# Reshaping a nanobody against PurQ

Our target is bacterial PurQ, a subunit of the purine biosynthesis enzyme phosphoribosylformylglycinamidine synthase.

Target sequence: MSQPRALVLRAAGTNCERETAWTLEQAGAEAEILHVNELLGDPDRLLLFHLLAIPGGFSYGDDLGSGVVFANQLRTRLKTQIEKFIESGKLMLGICNGFQVLLRAGLLTGRDVFDDPPRATLAWNMSGRYEDRWVDLRIVSEKTPFVSGRKVVSYPVAHAEGRFVAPDDVLDELEQDQQVVFQYVDAGGRPTQDYPANPNGASRAIAGICSKTGQVLGLMPHPERNIRPFHHPEWTRKRDLPAEASAKAGDGFELFQNAVRRAGQLVS

The binder is a 115-residue nanobody, numbered sequentially rather than by an antibody scheme.

Starting sequence: QVQLVESGGGLVQAGGSLRLSCAASGFTDPILTMAWYRQAPGKEREWVAAINVENGNTKYADSVKGRFTISRDNAKNTVYLQMNSLKPEDTAVYYCYVKTYGDYWGQGTQVTVSA

A model of the two together, with the target as the first chain:
């Protein structure tokens, strides 16, 4: 019933902010796009929102500039506000470049809100190439409210630095704490290191993780680019599906619906 | 302890060249990327060039493509920035950057390009 407020936070070079905002509105949120510098001018504005999304940024594979600066702004100049935001039970989402930003800020691997120094990152793809393809993903953990059901979904990827890397003890911790949310899978639904099903060589096929509370989710694939059935590359081959199935949202929309539903419970 | 030591900055006239170097030491985690950033007075720090340590691939900001070249000494953890055809708008403090699981910055070296 109550409409949660979603903030889509962009920096220089961000290119997915409109898609992300539109998707959040279709899911029932009131979405607002701000440049990070606008928020830095009045940081307490963050606390007016129930969901923060950091969309994908750089259409040409250059994540090193704005993403590093953006992550530093989060962990220093917005530190207090983000701590209050998370402590209030609110949600954060980082997609593609946004996942890079969340990891660099230490917002996914910490015992508390922030991990300092960060213990995991996204490195250049093992292939050395920009990857622009659809991948199949297993949802491994439901610790995060962003997902429901352990199933296989398909999202597109578009990145040059998508290879999740961390020391083995950090990887073990993430698995033990059910923080691994998405894994790249083969045709049999099994996690894989094989190209192109694992497009970047990510450790343990990790495509996305959540924080210890599940409130913060980061993933490399783009769920906002699969919100209608016709976004899927095999859409024409699915025309013998029941009419209501073919009219349903694509695999990625449920993630946003789940987020907006949970964020709506915070509106009082 | 981690150290990034930059050198090679200075004053040069437009059209000239400079070569920056950055020696990296004390890292216990694997180095994944080495890069150069710059910050002009009154502006935000901006990315200039990066090199992937694992495969040698390079990337450049549009403003420097064709004029700047990033390279690395394979035997050393030293990254270089060859800056050719320098322009007054290239005037900035240039920072060495190293990526492991975290982000590490040098102290910066001044490059001044006179008209």
């Amino acid at each position: 019933m109550s409409q949660p407020r979603a903030l889509v936070l962009r920096a220089a070079g961000t290119n997915c902010e409109r898609e992300t905002a539109w998707t959040l509105e279709q899911a029932g949120a009131e979405a607002e796009i701000l440049h990070v510098n606008e928020l830095l001018g009045d940081p307490d504005r963050l606390l007016l929102f129930h969901l923060l999304a950091i969309p994908g940024g750089f259409s040409y594979g250059d994540d090193l500039g704005s993403g590093v600066v953006f992550a530093n702004q989060l962990r220093t100049r917005l530190k207090t506000q983000i701590e209050k935001f998370i402590e209030s039970g609110k949600l954060m989402l980082g997609i593609c470049n946004g996942f890079q930003v969340l990891l660099r800020a230490g917002l996914l691997t910490g015992r508390d809100v922030f991990d300092d120094p960060p213990r995991a990152t996204l490195a250049w793809n093992m292939s050395g190439r920009y990857e622009d393809r659809w991948v199949d993903l297993r949802i491994v953990s439901e610790k995060t409210p962003f997902v429901s059901g352990r199933k296989v979904v398909s999202y597109p990827v578009a990145h040059a630095e998508g290879r999740f890397v961390a020391p083995d003890d950090v990887l073990d911790e993430l698995e033990q704490d059910q923080q691994v949310v998405f894994q790249y899978v083969d045709a049999g639904g099994r996690p894989t290191q094989d190209y192109p099903a694992n497009p970047n060589g990510a450790s343990r096929a990790i495509a996305g993780i959540c924080s210890k509370t599940g409130q913060v989710l980061g993933l490399m694939p783009h769920p906002e680019r699969n919100i209608r059935p016709f976004h899927h590359p095999e859409w024409t081959r699915k025309r013998d599906l029941p009419a209501e199935a073919s009219a349903k949202a694509g695999d990625g929309f449920e993630l946003f619906q789940n987020a907006v539903r949970r964020a709506g419970q915070l509106v009082s | 302890q981690v150290q990034l030591v930059e050198s090679g900055g200075g004053l040069v006239q437009a059209g000239g060249s400079l070569r920056l170097s950055c020696a990296a030491s004390g890292f216990t985690d694997p180095i994944l990327t080495m890069a150069w950033y710059r910050q002009a007075p009154g502006k935000e720090r901006e990315w200039v060039a990066a090199i992937n340590v694992e495969n040698g691939n390079t990337k450049y900001a549009d403003s420097v493509k064709g004029r700047f070249t990033i390279s690395r000494d394979n035997a050393k953890n030293t990254v270089y920035l060859q800056m050719n055809s320098l322009k007054p708008e290239d005037t900035a403090v240039y920072y060495c950057y190293v990526k492991t699981y975290g982000d590490y910055w040098g102290q910066g070296t001044q490059v001044t390009v006179s008209a």

The site on PurQ includes a helical patch around L64, V68 and R104, strands carrying T121, L122, R163 and V165, and loops bearing R119, W124, E161 and P167. Every structure and outcome here is computed, not measured. Each mutant carries swaps in the binder and is compared with the running best, initially our starting design.

## N57A and K99Q

With N57A and K99Q, the binder is predicted to outperform the start. In CDR3, K99 holds a positive charge near the target's R104. Neutral Q99 removes that likely repulsion, keeps the hydrogen bond to the target's L122 backbone and adds one to T121. In CDR2, A57 settles against the target's W124, which asparagine only grazes. Either swap could help, and both enter the running best.

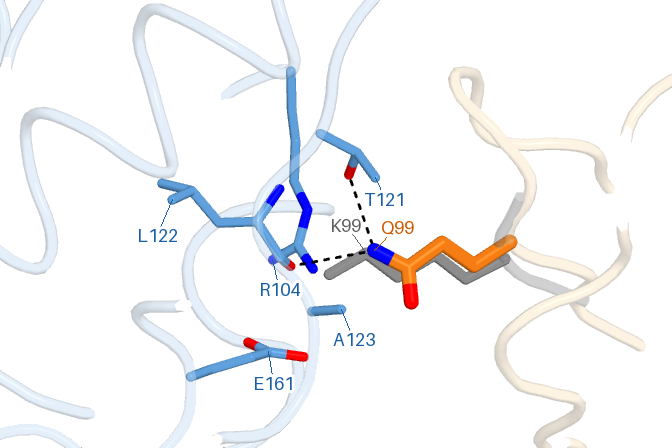
K99Q beside target R104, T121 and L122, with the old side chain gray, the new one orange and target residues blue. Throughout, dashed lines are the polar contacts of just the one model drawn; only those that persist from model to model count as bonds in the text.

## Q99L and T100S

For the Q99L and T100S mutant, predicted affinity declines sharply. Leucine still touches the target's T121, but its side chain cannot hydrogen-bond, and the bonds to T121 and L122 disappear. Neighboring position 100 skims T121 either way. The lost bonds are the likelier cause, despite new contacts elsewhere.

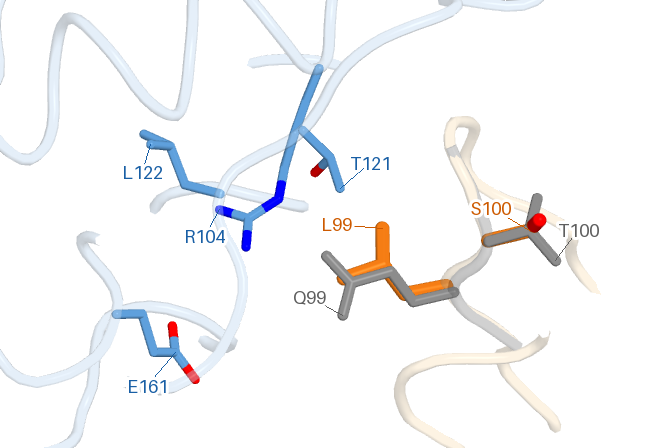
Q99L and T100S near target R104, T121 and L122.

## T58V and D103Y

Should we make T58V and D103Y, predicted recognition continues essentially unaltered. Position 58 in CDR2 stays at the fringe of the target's W124. In CDR3, tyrosine keeps aspartate's contact with target V68 and also leans on R104. The extra bulk brings no evident benefit, so we keep neither swap.

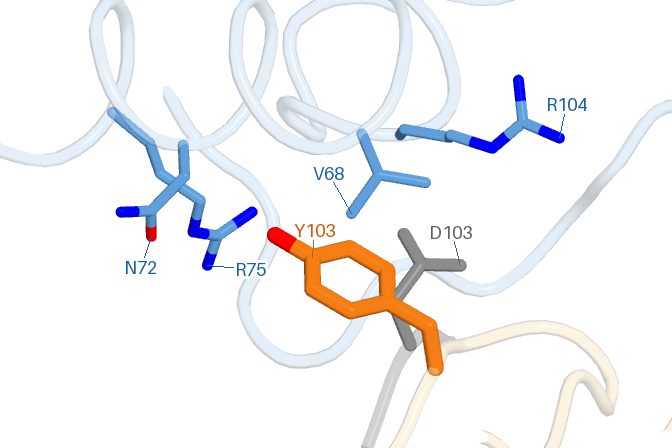
D103Y with target V68 and R104.

## D29Y and N52S

It would seem that D29Y and N52S leave predicted affinity about where it was. In CDR1, tyrosine reaches the target's P167, whereas aspartate has no stable partner. In CDR2, serine rests against target W124 just as asparagine does. The running best stands.

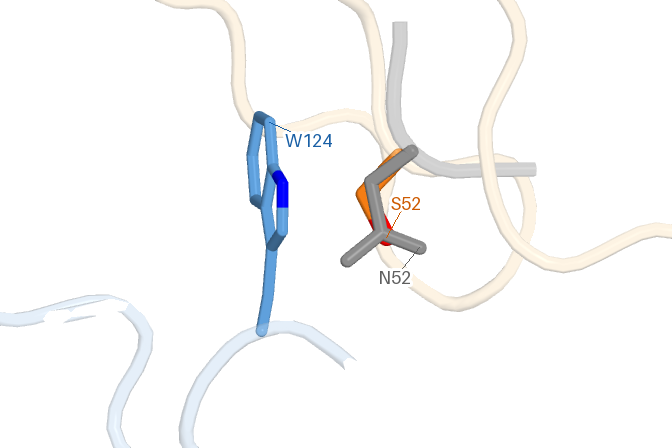
N52S beside target W124.

## N52S and Y97M

Pair N52S with Y97M, and the binder outperforms the running best in the predictions. S52 again meets the target's W124. At the base of CDR3, methionine gives up tyrosine's contact with target V68, but the binder's framework Y37 takes it over, and its K59 gains a salt bridge to target E161. The previous mutant hints that Y97M matters more, perhaps by letting the interface resettle, though neither swap appears alone. We carry both forward.

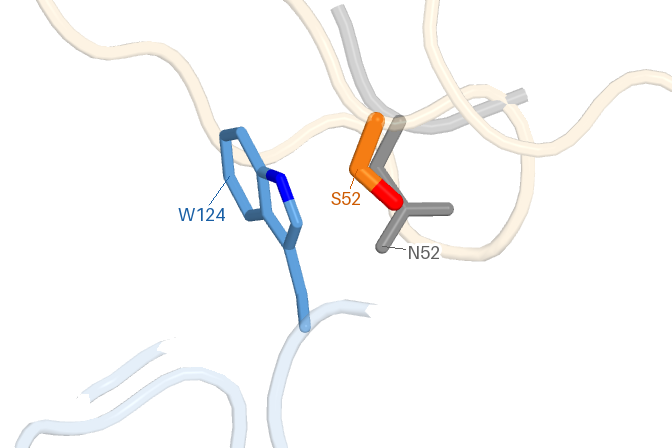
N52S next to target W124.

## A50F and G102V

For A50F with G102V, computed affinity declines. Phenylalanine in CDR2 presses against the target's L64 and G65, where alanine makes only glancing contact with L64 and W124. Valine in CDR3 reaches target P117, while the binder's Y101 loses target R119. Added bulk may be displacing a useful contact.

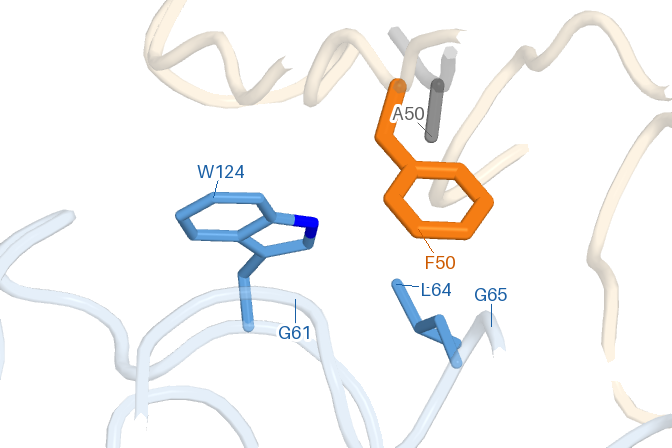
A50F among target L64, G65 and W124.

## Y101F and G102R

If we make Y101F and G102R, recognition is expected to stay about the same. Phenylalanine retains tyrosine's contacts with the target's R119, V165, A166 and P167, suggesting that the ring matters more than the hydroxyl. Arginine reaches target P117, beyond glycine's faint touch on P118. We adopt neither.

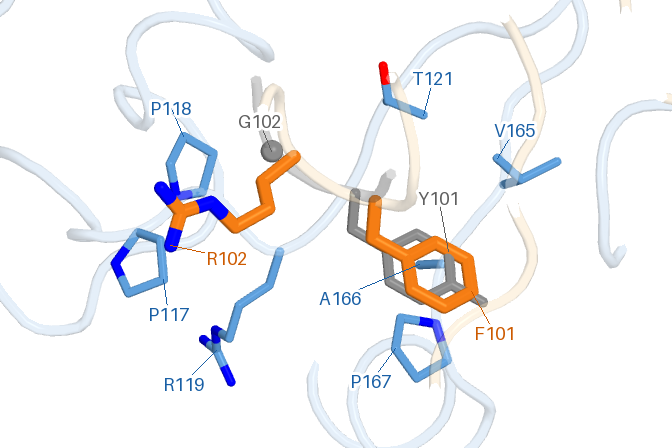
Y101F and G102R with target P117, R119, V165 and P167.

## K59L and Y101W

K59L and Y101W appear to leave predicted affinity lower. Leucine in CDR2 keeps lysine's contact with the target's W124 but cannot form its salt bridge to E161. Tryptophan meets the same target residues as tyrosine. The lost charge pair is a plausible cause, although the larger ring may also fit less well.

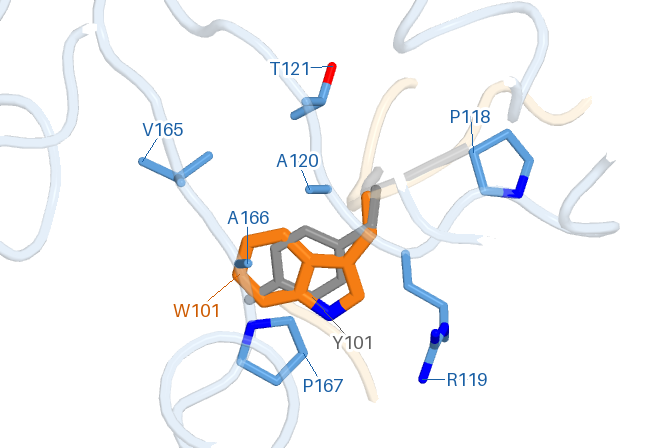
Y101W against target R119, V165, A166 and P167.

## L32R and Y104S

With L32R and Y104S, the modelled binder underperforms the running best. In CDR1, arginine lies against the target's V165, which leucine only brushes. In CDR3, serine loses tyrosine's light touch on target P117. The binder's Q99 also loses its bond to the target's L122 backbone, so the cost may be indirect.

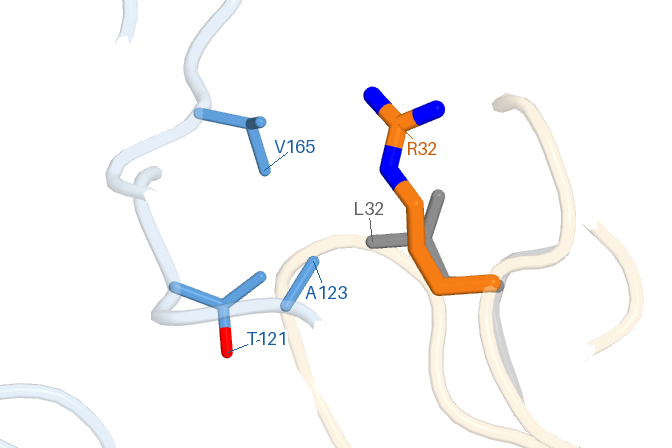
L32R near target T121, A123 and V165.

## T58N and K59W

For the T58N and K59W mutant, predicted affinity drops steeply. N58 has no lasting target contact. Tryptophan reaches the target's Y60 and W124 but forfeits the E161 salt bridge, and the binder's S52 and A57 both come away from W124. The large ring may be prying CDR2 loose.

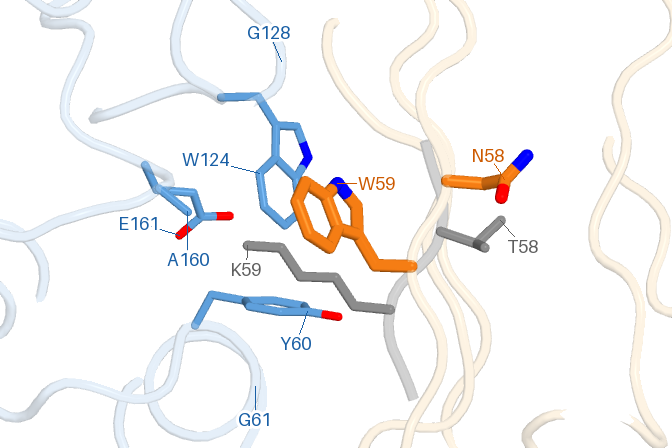
K59W and T58N near target Y60, W124 and E161.

## K59R and Y104W

Should we make K59R and Y104W, recognition is predicted to improve. Arginine preserves both the contact with target W124 and the salt bridge to E161, and its broad, flat charged group may suit these partners better. The binder's Q99 also nestles against target T121. W104 has no steady partner on the target, so any contribution from it is probably indirect. Both swaps join the running best.

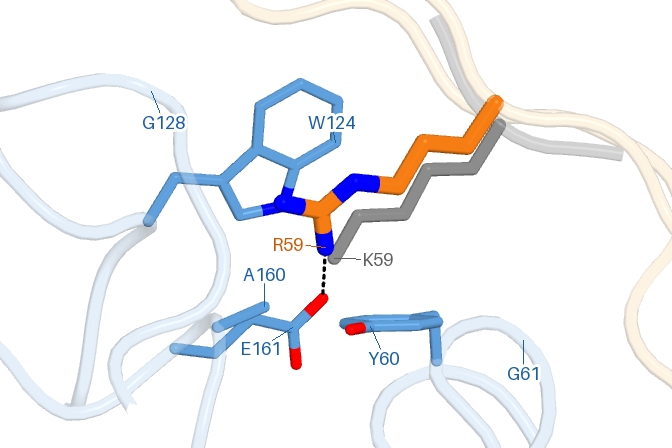
K59R with target W124 and E161.

## T100V and Y101N

It would seem that T100V and Y101N leave computed affinity much lower. Position 100 still only skims the target's T121. N101 keeps target R119 and P167 and gains a backbone-to-backbone hydrogen bond with A120, but loses V165 and A166. A small polar side chain probably cannot cover this greasy patch as a ring does.

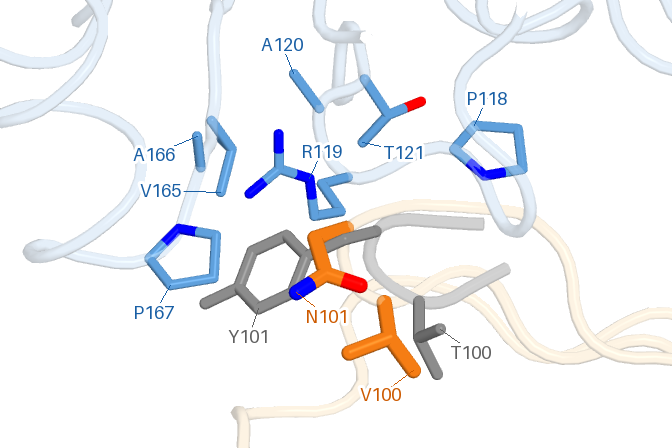
Y101N and T100V near target R119, A120, V165 and P167.

## T33N and E54D

With T33N and E54D, the binder is predicted to underperform the running best. N33 in CDR1 makes fuller contact with the target's W124, and the shorter D54 in CDR2 keeps the salt bridge to R163. However, the binder's Q99 sits less snugly on target T121, and the binder's D62 approaches the target's own D62, a possible repulsion.

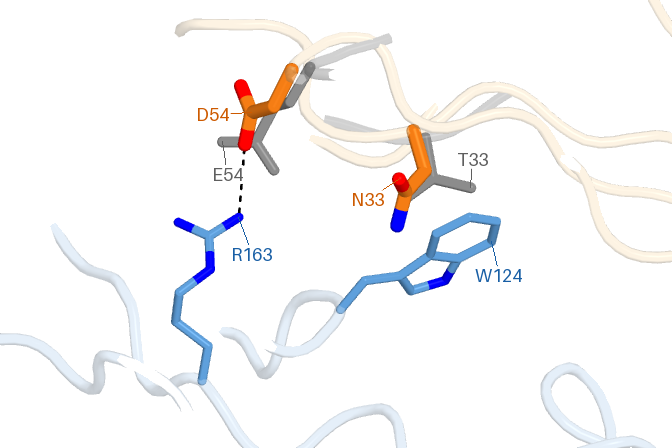
E54D and T33N with target R163 and W124.

## L32I and S52D

For L32I with S52D, expected affinity declines. Isoleucine grazes the same target residues as leucine, and aspartate still touches target W124. The binder's Y101 gains target A120, while its Q99 loosens against T121. These contacts explain little, though burying a charge beside tryptophan could be costly.

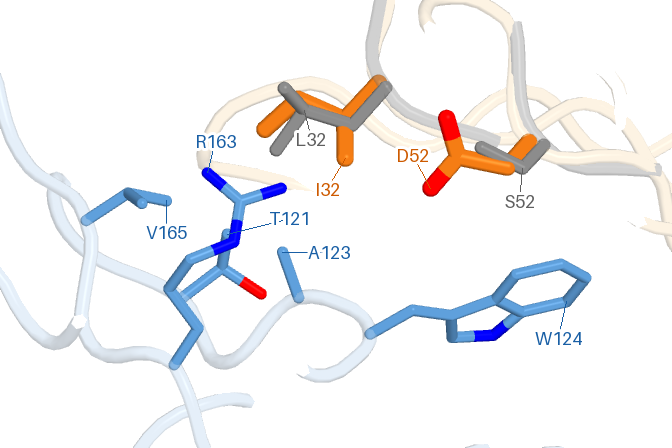
L32I and S52D near target T121, W124 and V165.

## Q99E and Y101M

Should we make Q99E and Y101M, predicted recognition deteriorates badly. Glutamate gains a salt bridge to the target's R104 and keeps the T121 hydrogen bond, but loses the L122 backbone bond and sits near negatively charged D63. Methionine trades target A166 for A120 and T121, and lacks a flat ring. Either swap could be responsible.

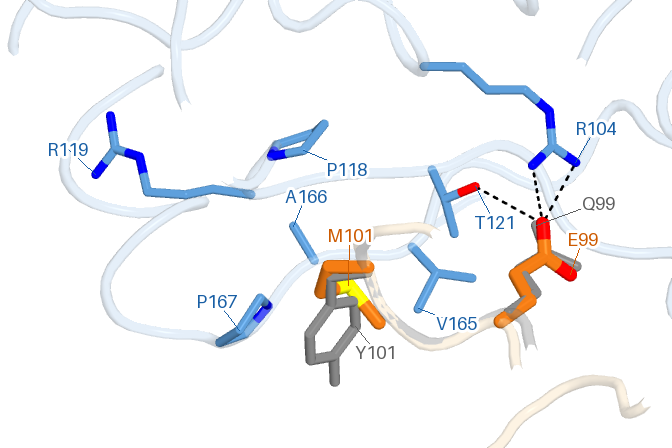
Y101M and Q99E among target R104, T121, V165 and P167.

## What PurQ wants from a binder

The best design overall carries N52S, N57A, K59R, Y97M, K99Q and Y104W. It is predicted to bind far better than the start, with a confidently modelled interface.

Final sequence: QVQLVESGGGLVQAGGSLRLSCAASGFTDPILTMAWYRQAPGKEREWVAAISVENGATRYADSVKGRFTISRDNAKNTVYLQMNSLKPEDTAVYYCMVQTYGDWWGQGTQVTVSA

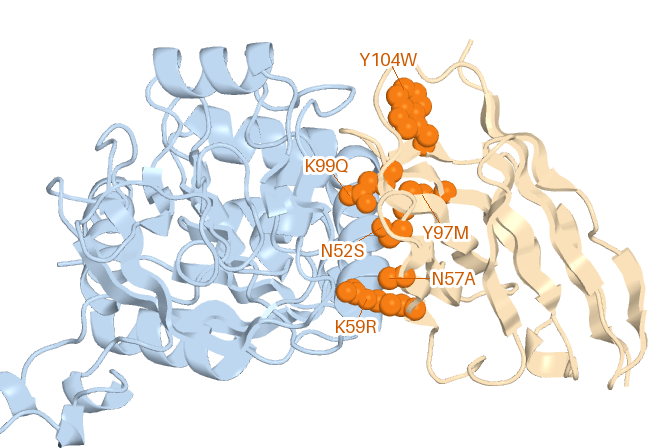
The final complex, with the target pale blue, the binder pale orange and side chains that differ from the start as orange spheres.

In CDR3, the predictions favor neutral glutamine at 99, hydrogen-bonding to the target's T121 and L122 backbone, and tyrosine or phenylalanine at 101, covering target R119 and V165 through P167. In CDR2, they favor small, uncharged residues at 52 and 57 against target W124, and a long positive side chain at 59 for E161.

The binder's E54 and D103 pair with target R163 and R104, although tyrosine seems tolerated at 103. Its framework residues Y37, W47 and W105 cover the helix around target G65 and V68.

Remembering that these swaps come in pairs, the predictions argue against charge or leucine at binder position 99, losing the ring at 101, and hydrophobic replacements at 59. New contacts seldom seem to repay disturbing these anchors.